A single tyrosine stands out among the methionines, phenylalanines and leucines that line the binding site of our target, an EF-hand domain-containing protein. The binder is a 66-residue minibinder with three helices. Nothing here rests on binding measurements: every structure and every outcome is a computed prediction.

Target sequence: MGEELTAEQTAAFQKAFNMFDKDKQGFIHTRQIGSLLRTMGQAFEEKDLRELIAEVDTDGSGEIEFDEFLTLVSRFVVEGDKAKMEQELREAFRLYDKQGNGYINVSDLREILRALDDNITEEELDEMIAEIDTDGSGTVDFDEFMEMMTAG

Starting binder sequence: SKFKKYFLKLIFKIELKKVEKKYPDKISEKDAEELFKEGSEIAEKTDNLQFQLFAYKILLAAFINN

In silico complex, binder last:
């Protein structure tokens, strides 16, 4: 199954491109690609980086326009590492499992969500808690959390 | 799911704070507020978890390396 980027996904990558291209020149430099990948935590060899750059910078200008940038970054989305994603979610869960018990108390979760958004209503909090605490136990374990985060 | 979208914003806030700590001279408090707004829009407007997590990393990396 080939996955095309939606308009919303393209817009998100446009935001990133615009942050690189803050002078609005319409391009970013190929030399910035290595530092981008390193900041993202990608391991690569310099020869592989040169090959990737040559693939997207077909005229050798040293300048990457948005379409070329999009081709480059969309490759990483397609090749995304599910195991890495799950590790990131587990790390986030552990930050909010304050006691290390393997679950998050709904009361703690409510306070975390409330602190995130001053405008969130109690009705919205009730709705969100009901989505994840379907059995009313007052706790959310990691398996329930992971299922909610990955379902859809 | 509203929970998924809000928890994605929490994840982005965690990543943003890590970047603020690692690069304190590159991200002002105002920059962090704008970045959180941008990451929150990604969480609201897209629906693919793997894409969302990757997009957060690219957004932050682009800002740090601009």
């Amino acid at each position: 199954m080939g996955e095309e980027l939606t308009a919303e996904q393209t817009a998100a990558f446009q935001k990133a491109f615009n942050m690189f291209d803050k002078d609005k020149q319409g391009f970013i430099h190929t030399r910035q690609i290595g530092s981008l990948l390193r900041t993202m935590g990608q391991a690569f060899e310099e020869k592989d980086l040169r090959e990737l750059i040559a693939e997207v910078d077909t005229d050798g200008s040293g300048e990457i326009e948005f379409d070329e940038f999009l081709t480059l970054v969309s490759r990483f989305v397609v090749e995304g590492d599910k195991a890495k994603m799950e590790q990131e979610l587990r790390e986030a869960f552990r930050l909010y499992d304050k006691q290390g018990n393997g679950y998050i108390n709904v009361s703690d979760l409510r306070e975390i969500l409330r602190a995130l958004d001053d405008n969130i209503t109690e009705e919205e909090l009730d709705e969100m808690i009901a989505e994840i605490d379907t059995d009313g136990s007052g706790t959310v374990d990691f398996d329930e959390f992971m299922e909610m985060m990955t379902a859809g | 799911s509203k929970f998924k979208k809000y928890f994605l914003k929490l994840i982005f806030k965690i990543e943003l704070k890590k970047v603020e700590k690692k690069y304190p001279d590159k991200i002002s408090e105002k920059d962090a507020e704008e970045l959180f707004k941008e990451g929150s829009e990604i969480a609201e407007k897209t629906d693919n978890l793997q894409f969302q997590l990757f997009a957060y990393k690219i957004l932050l990396a682009a800002f740090i390396n601009n």

Each variant carries a substitution in the binder and is compared with the reference, meaning the best design so far. At the outset, that is the starting design.

We begin in helix 3 with F54V. The binder's phenylalanine lies against target residues F13, M40, V73, F76 and V77. With valine, the modelled interface improves. The smaller side chain keeps only F76 and V77, so the ring may have been too bulky for this space despite its wider reach. F54V is carried forward in the new reference.

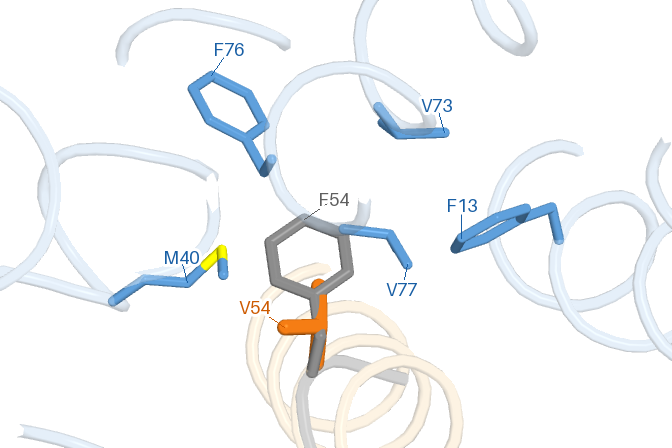
F54V, with the old side chain in gray, the new one in orange, and target residues F13, M40, V73, F76 and V77 in blue. Here and below, any dashes link polar atoms that lie close in one sampled model; a bond that most other predictions lack is treated as absent in the text.

In helix 1, L10F replaces a leucine that touches the target's Y96, I112 and L116. Predicted binding is essentially unchanged, and the reference stays. Phenylalanine meets the same partners, which suggests that this patch accepts a larger hydrophobic group without rewarding it.

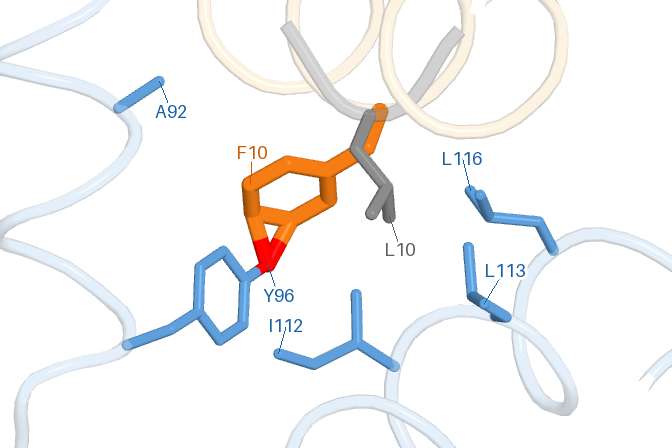
L10F beside target residues Y96, I112 and L116.

Y23T alters a loop tyrosine that only grazes the target's T39. The predicted effect is negative. Threonine makes no lasting target contact, and distant hydrogen bonds from binder F3 and K4 to target E131 and M149 disappear. The local contacts explain little; perhaps the tyrosine supports the binder's own fold.

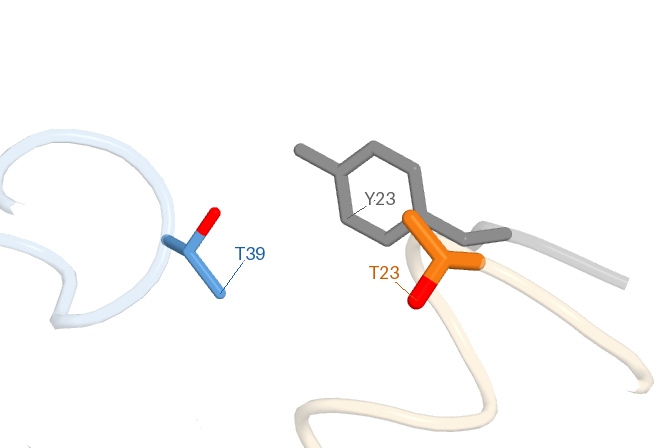
Y23T near target T39.

Q50N shortens a helix 3 glutamine that rests on target V77 and G80. The modelled interface deteriorates. Asparagine forms a hydrogen bond to the backbone of V77 but gives up the packing. The new bond apparently does not compensate for the shorter reach.

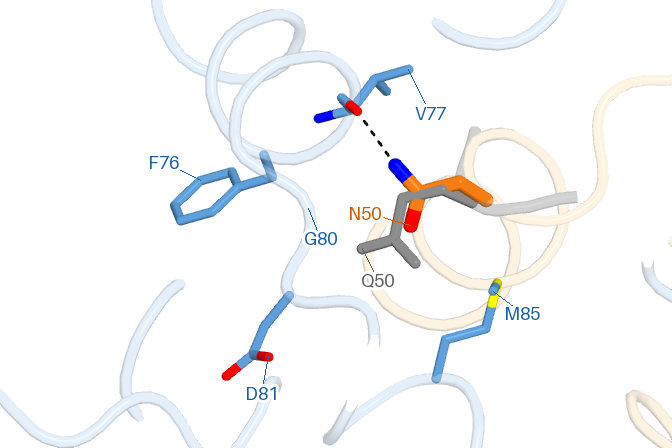
Q50N with target residues F76, V77 and G80.

K9G removes a helix 1 lysine side chain that brushes target L116. Predicted binding is greatly reduced. Glycine has no steady partner, and the neighbouring binder L10 loses target I112. Because glycine makes a backbone more flexible, a destabilized helix is a likelier cause than the loss of so faint a contact.

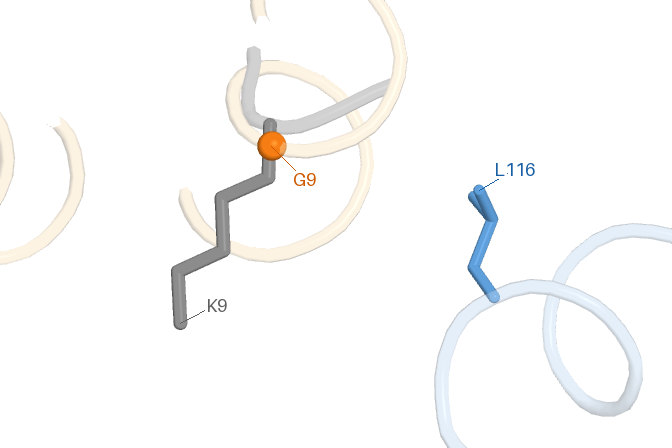
K9G near target L116.

F51V changes a helix 3 ring seated among the target's Q9, A12, F13 and V77. Here the predicted effect is negative. Valine retains Q9 and F13 but misses A12 and V77, probably leaving the space underfilled. The same exchange that helps at binder position 54 thus hurts one helical turn away.

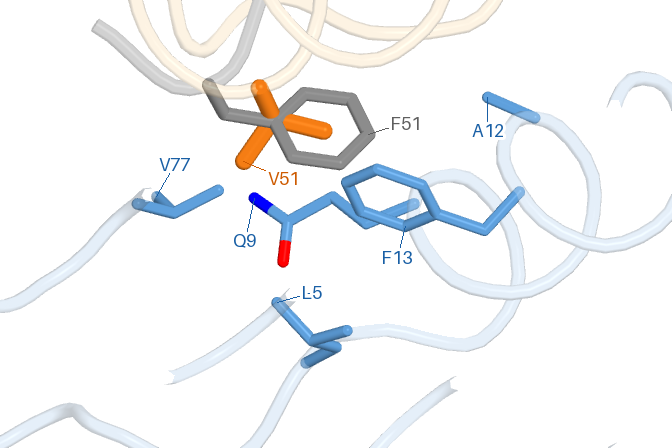
F51V among target residues Q9, A12, F13 and V77.

Back in helix 1, K13T replaces another lysine in glancing contact with target L116. The modelled interface deteriorates. Threonine finds no stable contact, and binder I14 loses target Y96. Threonine branches at its beta carbon, close to the backbone, and may fit this stretch of helix poorly.

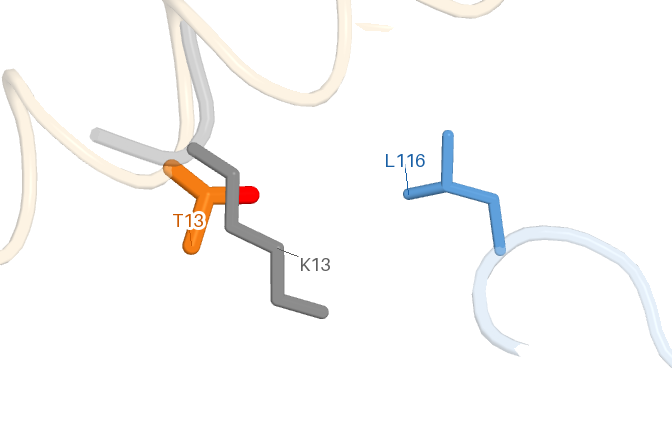
K13T near target L116.

K45H takes us to helix 2, where the lysine lies against target E8. The predicted effect is strongly negative. Histidine still touches E8, so that contact does not account for the result. One possibility is that a short, mostly neutral ring complements the glutamate less well than a flexible, positive side chain.

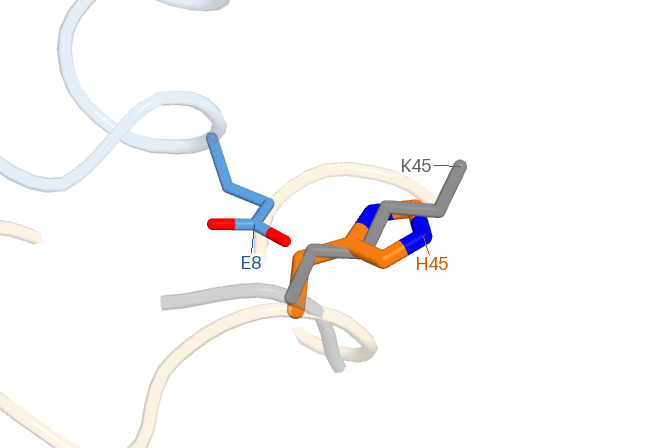
K45H beside target E8.

Also in helix 2, E38A replaces a glutamate that both packs against target K15 and forms a salt bridge with it. Predicted binding is sharply reduced. Alanine keeps neither interaction, and binder T46 loses target E8. The charge pair probably helps hold this helix against the target.

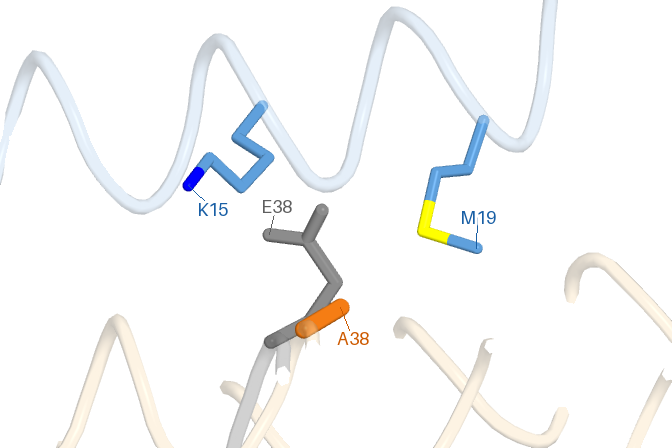
E38A with target residues K15 and M19.

Y6W enlarges a helix 1 tyrosine that hydrogen-bonds to target D117 and lies against D117, I120 and M128. The modelled interface deteriorates markedly. Tryptophan keeps I120 and M128 and reaches target L113, but loses D117 altogether. The position seems to need a well-placed hydroxyl more than extra aromatic surface.

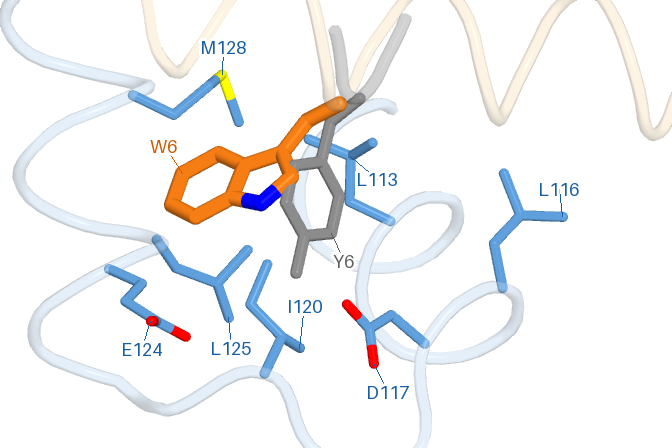
Y6W among target residues L113, D117, I120 and M128.

K13S returns to the helix 1 lysine that skims target L116. The predicted effect is about neutral, and the reference is kept. Serine skims L116 too. Since serine and threonine both remove the charge, the earlier penalty more plausibly comes from threonine's branched shape. The backbone hydrogen bond from binder F3 to target E131 also disappears here, so its loss alone is a weak explanation for other results.

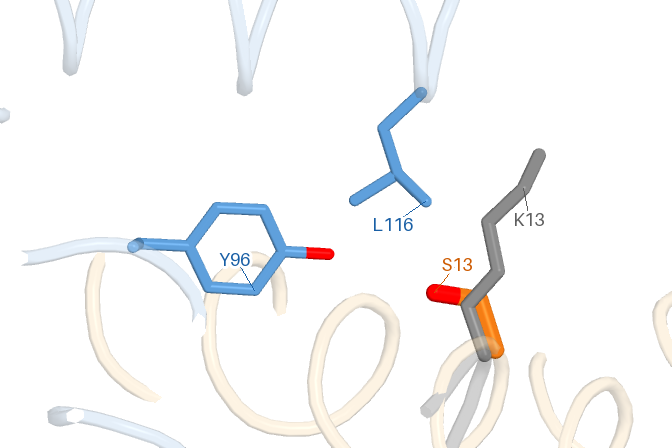
K13S with target residues Y96 and L116.

In helix 3, K57H replaces a lysine that forms a salt bridge with target E88. Predicted binding is reduced. Histidine hydrogen-bonds to E88 and lies against both it and target M40. These new contacts appear to be worth less than a full pairing of opposite charges.

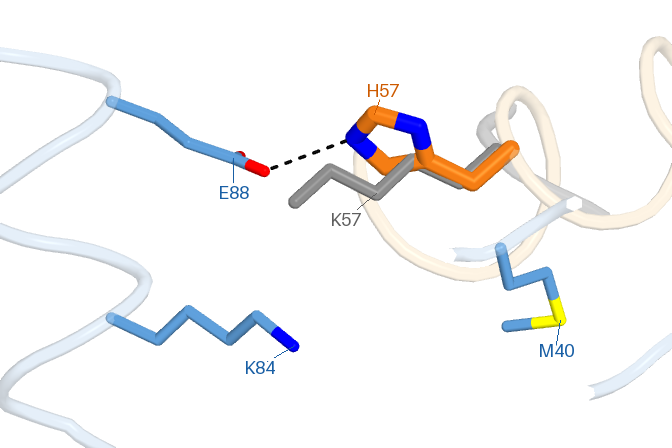
K57H with target residues M40, K84 and E88.

I58S puts a small polar residue in place of a helix 3 isoleucine that contacts the target's F13, M40 and V73. The modelled interface deteriorates. Serine reaches only M40. It likely leaves a gap, while placing a hydroxyl among nonpolar groups that are poor substitutes for water.

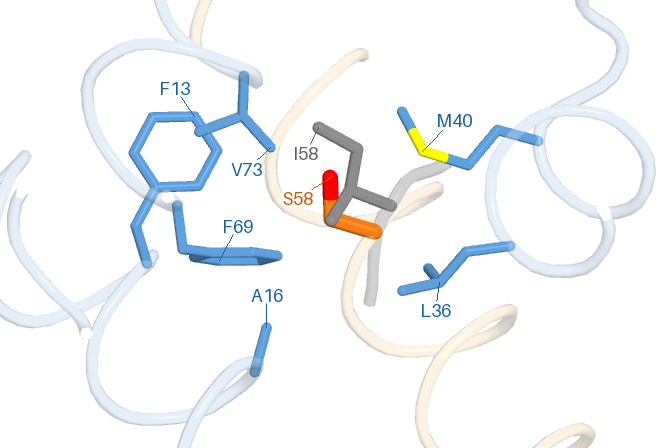
I58S among target residues F13, M40 and V73.

At the adjacent position, L59K replaces a leucine lying across target K15, A16 and M19. The predicted effect is negative, and large. The new lysine retains only a faint contact with M19. Lost hydrophobic packing is a probable cause, and repulsion from the target's K15 may add to it.

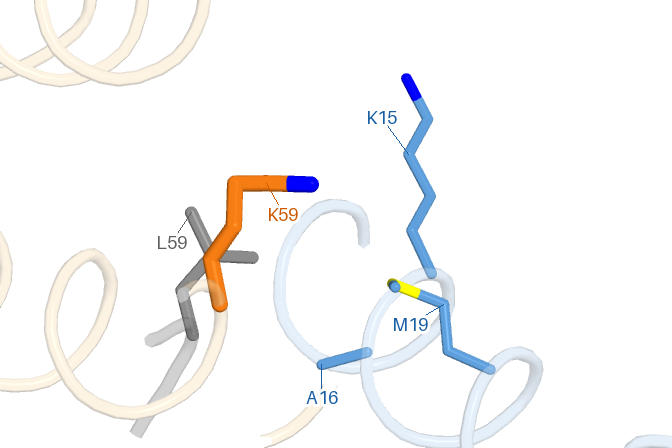
L59K beside target residues K15, A16 and M19.

I58L swaps the isoleucine touching target F13, M40 and V73 for its isomer. Predicted binding is improved. Leucine keeps those partners and adds the target's A16, L36 and F69. Moving the branch one carbon outward seems to let the same volume fit the pocket better. I58L joins F54V in the reference.

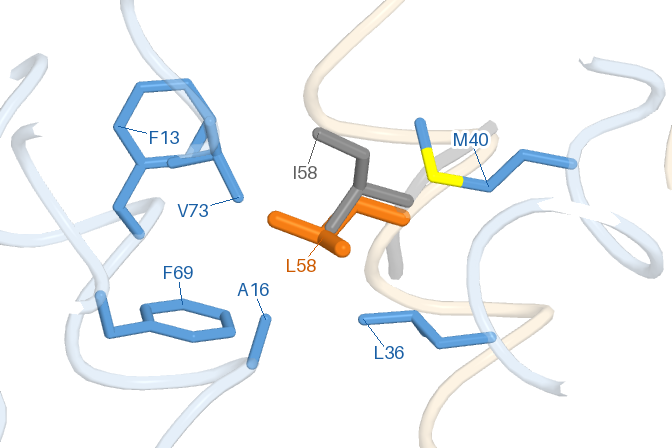
I58L among target residues F13, A16, L36, M40, F69 and V73.

F7I changes a helix 1 phenylalanine nestled against the target's Y96, L109, F145 and M149. The modelled interface deteriorates severely. Isoleucine holds F145 and M149 but loses Y96 and L109. Hydrophobic character alone appears insufficient where a long, flat ring spans the pocket.

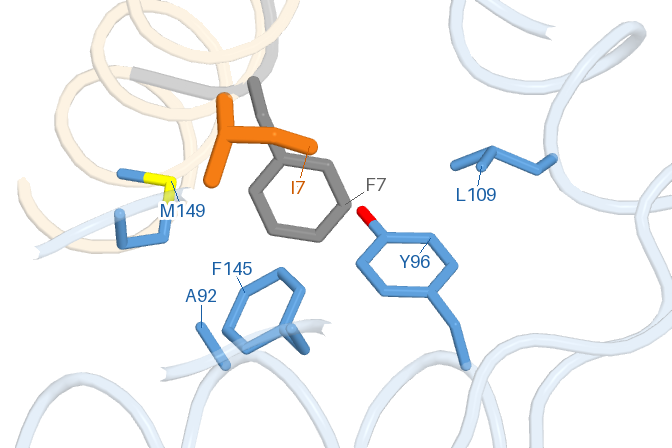
F7I among target residues Y96, L109, F145 and M149.

L10E introduces a charge at the helix 1 leucine, which in the current reference rests on target I112 and L116. Predicted binding is reduced. Glutamate makes only marginal contact with target L95, Y96 and L116. Taken with the tolerated phenylalanine, this suggests that nonpolar character matters more here than exact size.

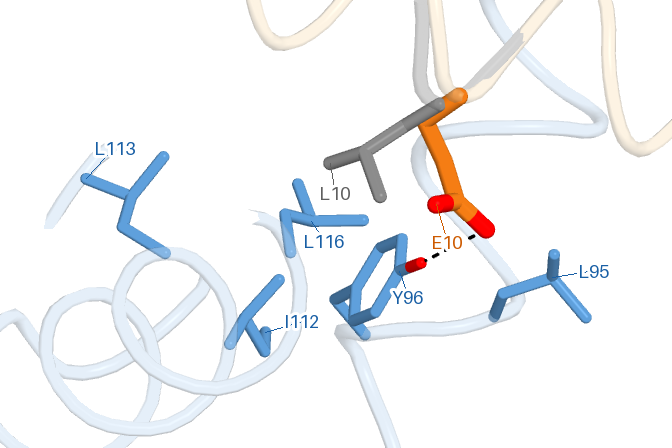
L10E with target residues L95, Y96, I112 and L116.

F51V is now made in the reference containing L58, where the ring still meets target Q9, A12, F13 and V77. The predicted effect is strongly negative. Valine again keeps only Q9 and F13, and binder Q50 loses its hydrogen bond to the backbone of target F76. Fuller packing at binder position 58 does not seem to make up for the missing ring.

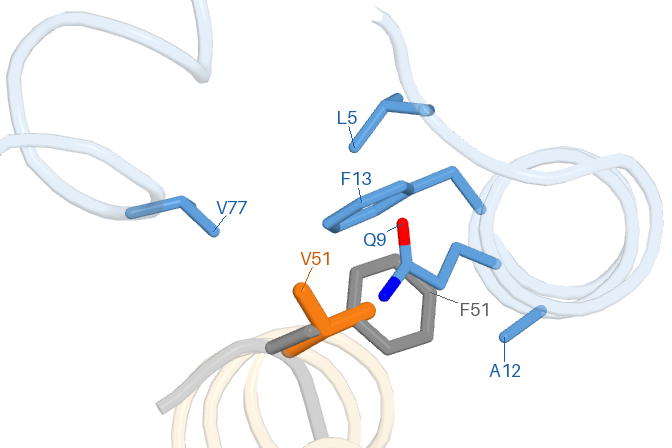
F51V with target residues L5, Q9, A12, F13 and V77.

The best design overall carries F54V and I58L. Its predicted binding is greatly improved over the start, and its interface is modelled with confidence.

Final binder sequence: SKFKKYFLKLIFKIELKKVEKKYPDKISEKDAEELFKEGSEIAEKTDNLQFQLVAYKLLLAAFINN

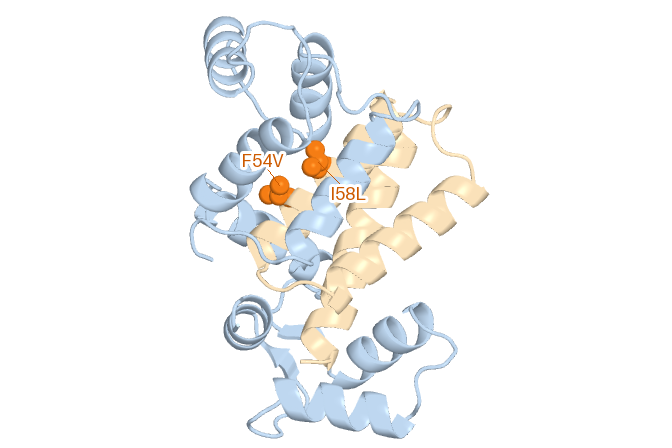
The final complex, with the target in pale blue, the binder in pale orange, and the side chains changed by F54V and I58L as orange spheres.

For this target, the predictions favor an interface carried by binder helices 1 and 3, with hydrophobic side chains matched in shape to each pocket. Helix 3 does best with a phenylalanine ring at 51, a compact valine at 54, a leucine at 58 reaching toward target L36 and F69, and a leucine at 59 against target A16 and M19. On helix 1, the preference is for phenylalanine at 7 and a nonpolar residue at 10. Binder F3 is also well packed, although no variant tests it.

Around this core, the predictions favor specific polar pairs: binder Y6 with target D117, binder E38 with target K15, and binder K57 with target E88. They also favor keeping the binder's K9, Y23 and K45, whose contacts understate their apparent importance, while position 13 accepts lysine or serine. The changes to avoid are polar or charged groups at hydrophobic positions, smaller side chains at 7 and 51, tryptophan at 6, histidine at 45 or 57, and glycine at 9 or threonine at 13 in the first helix.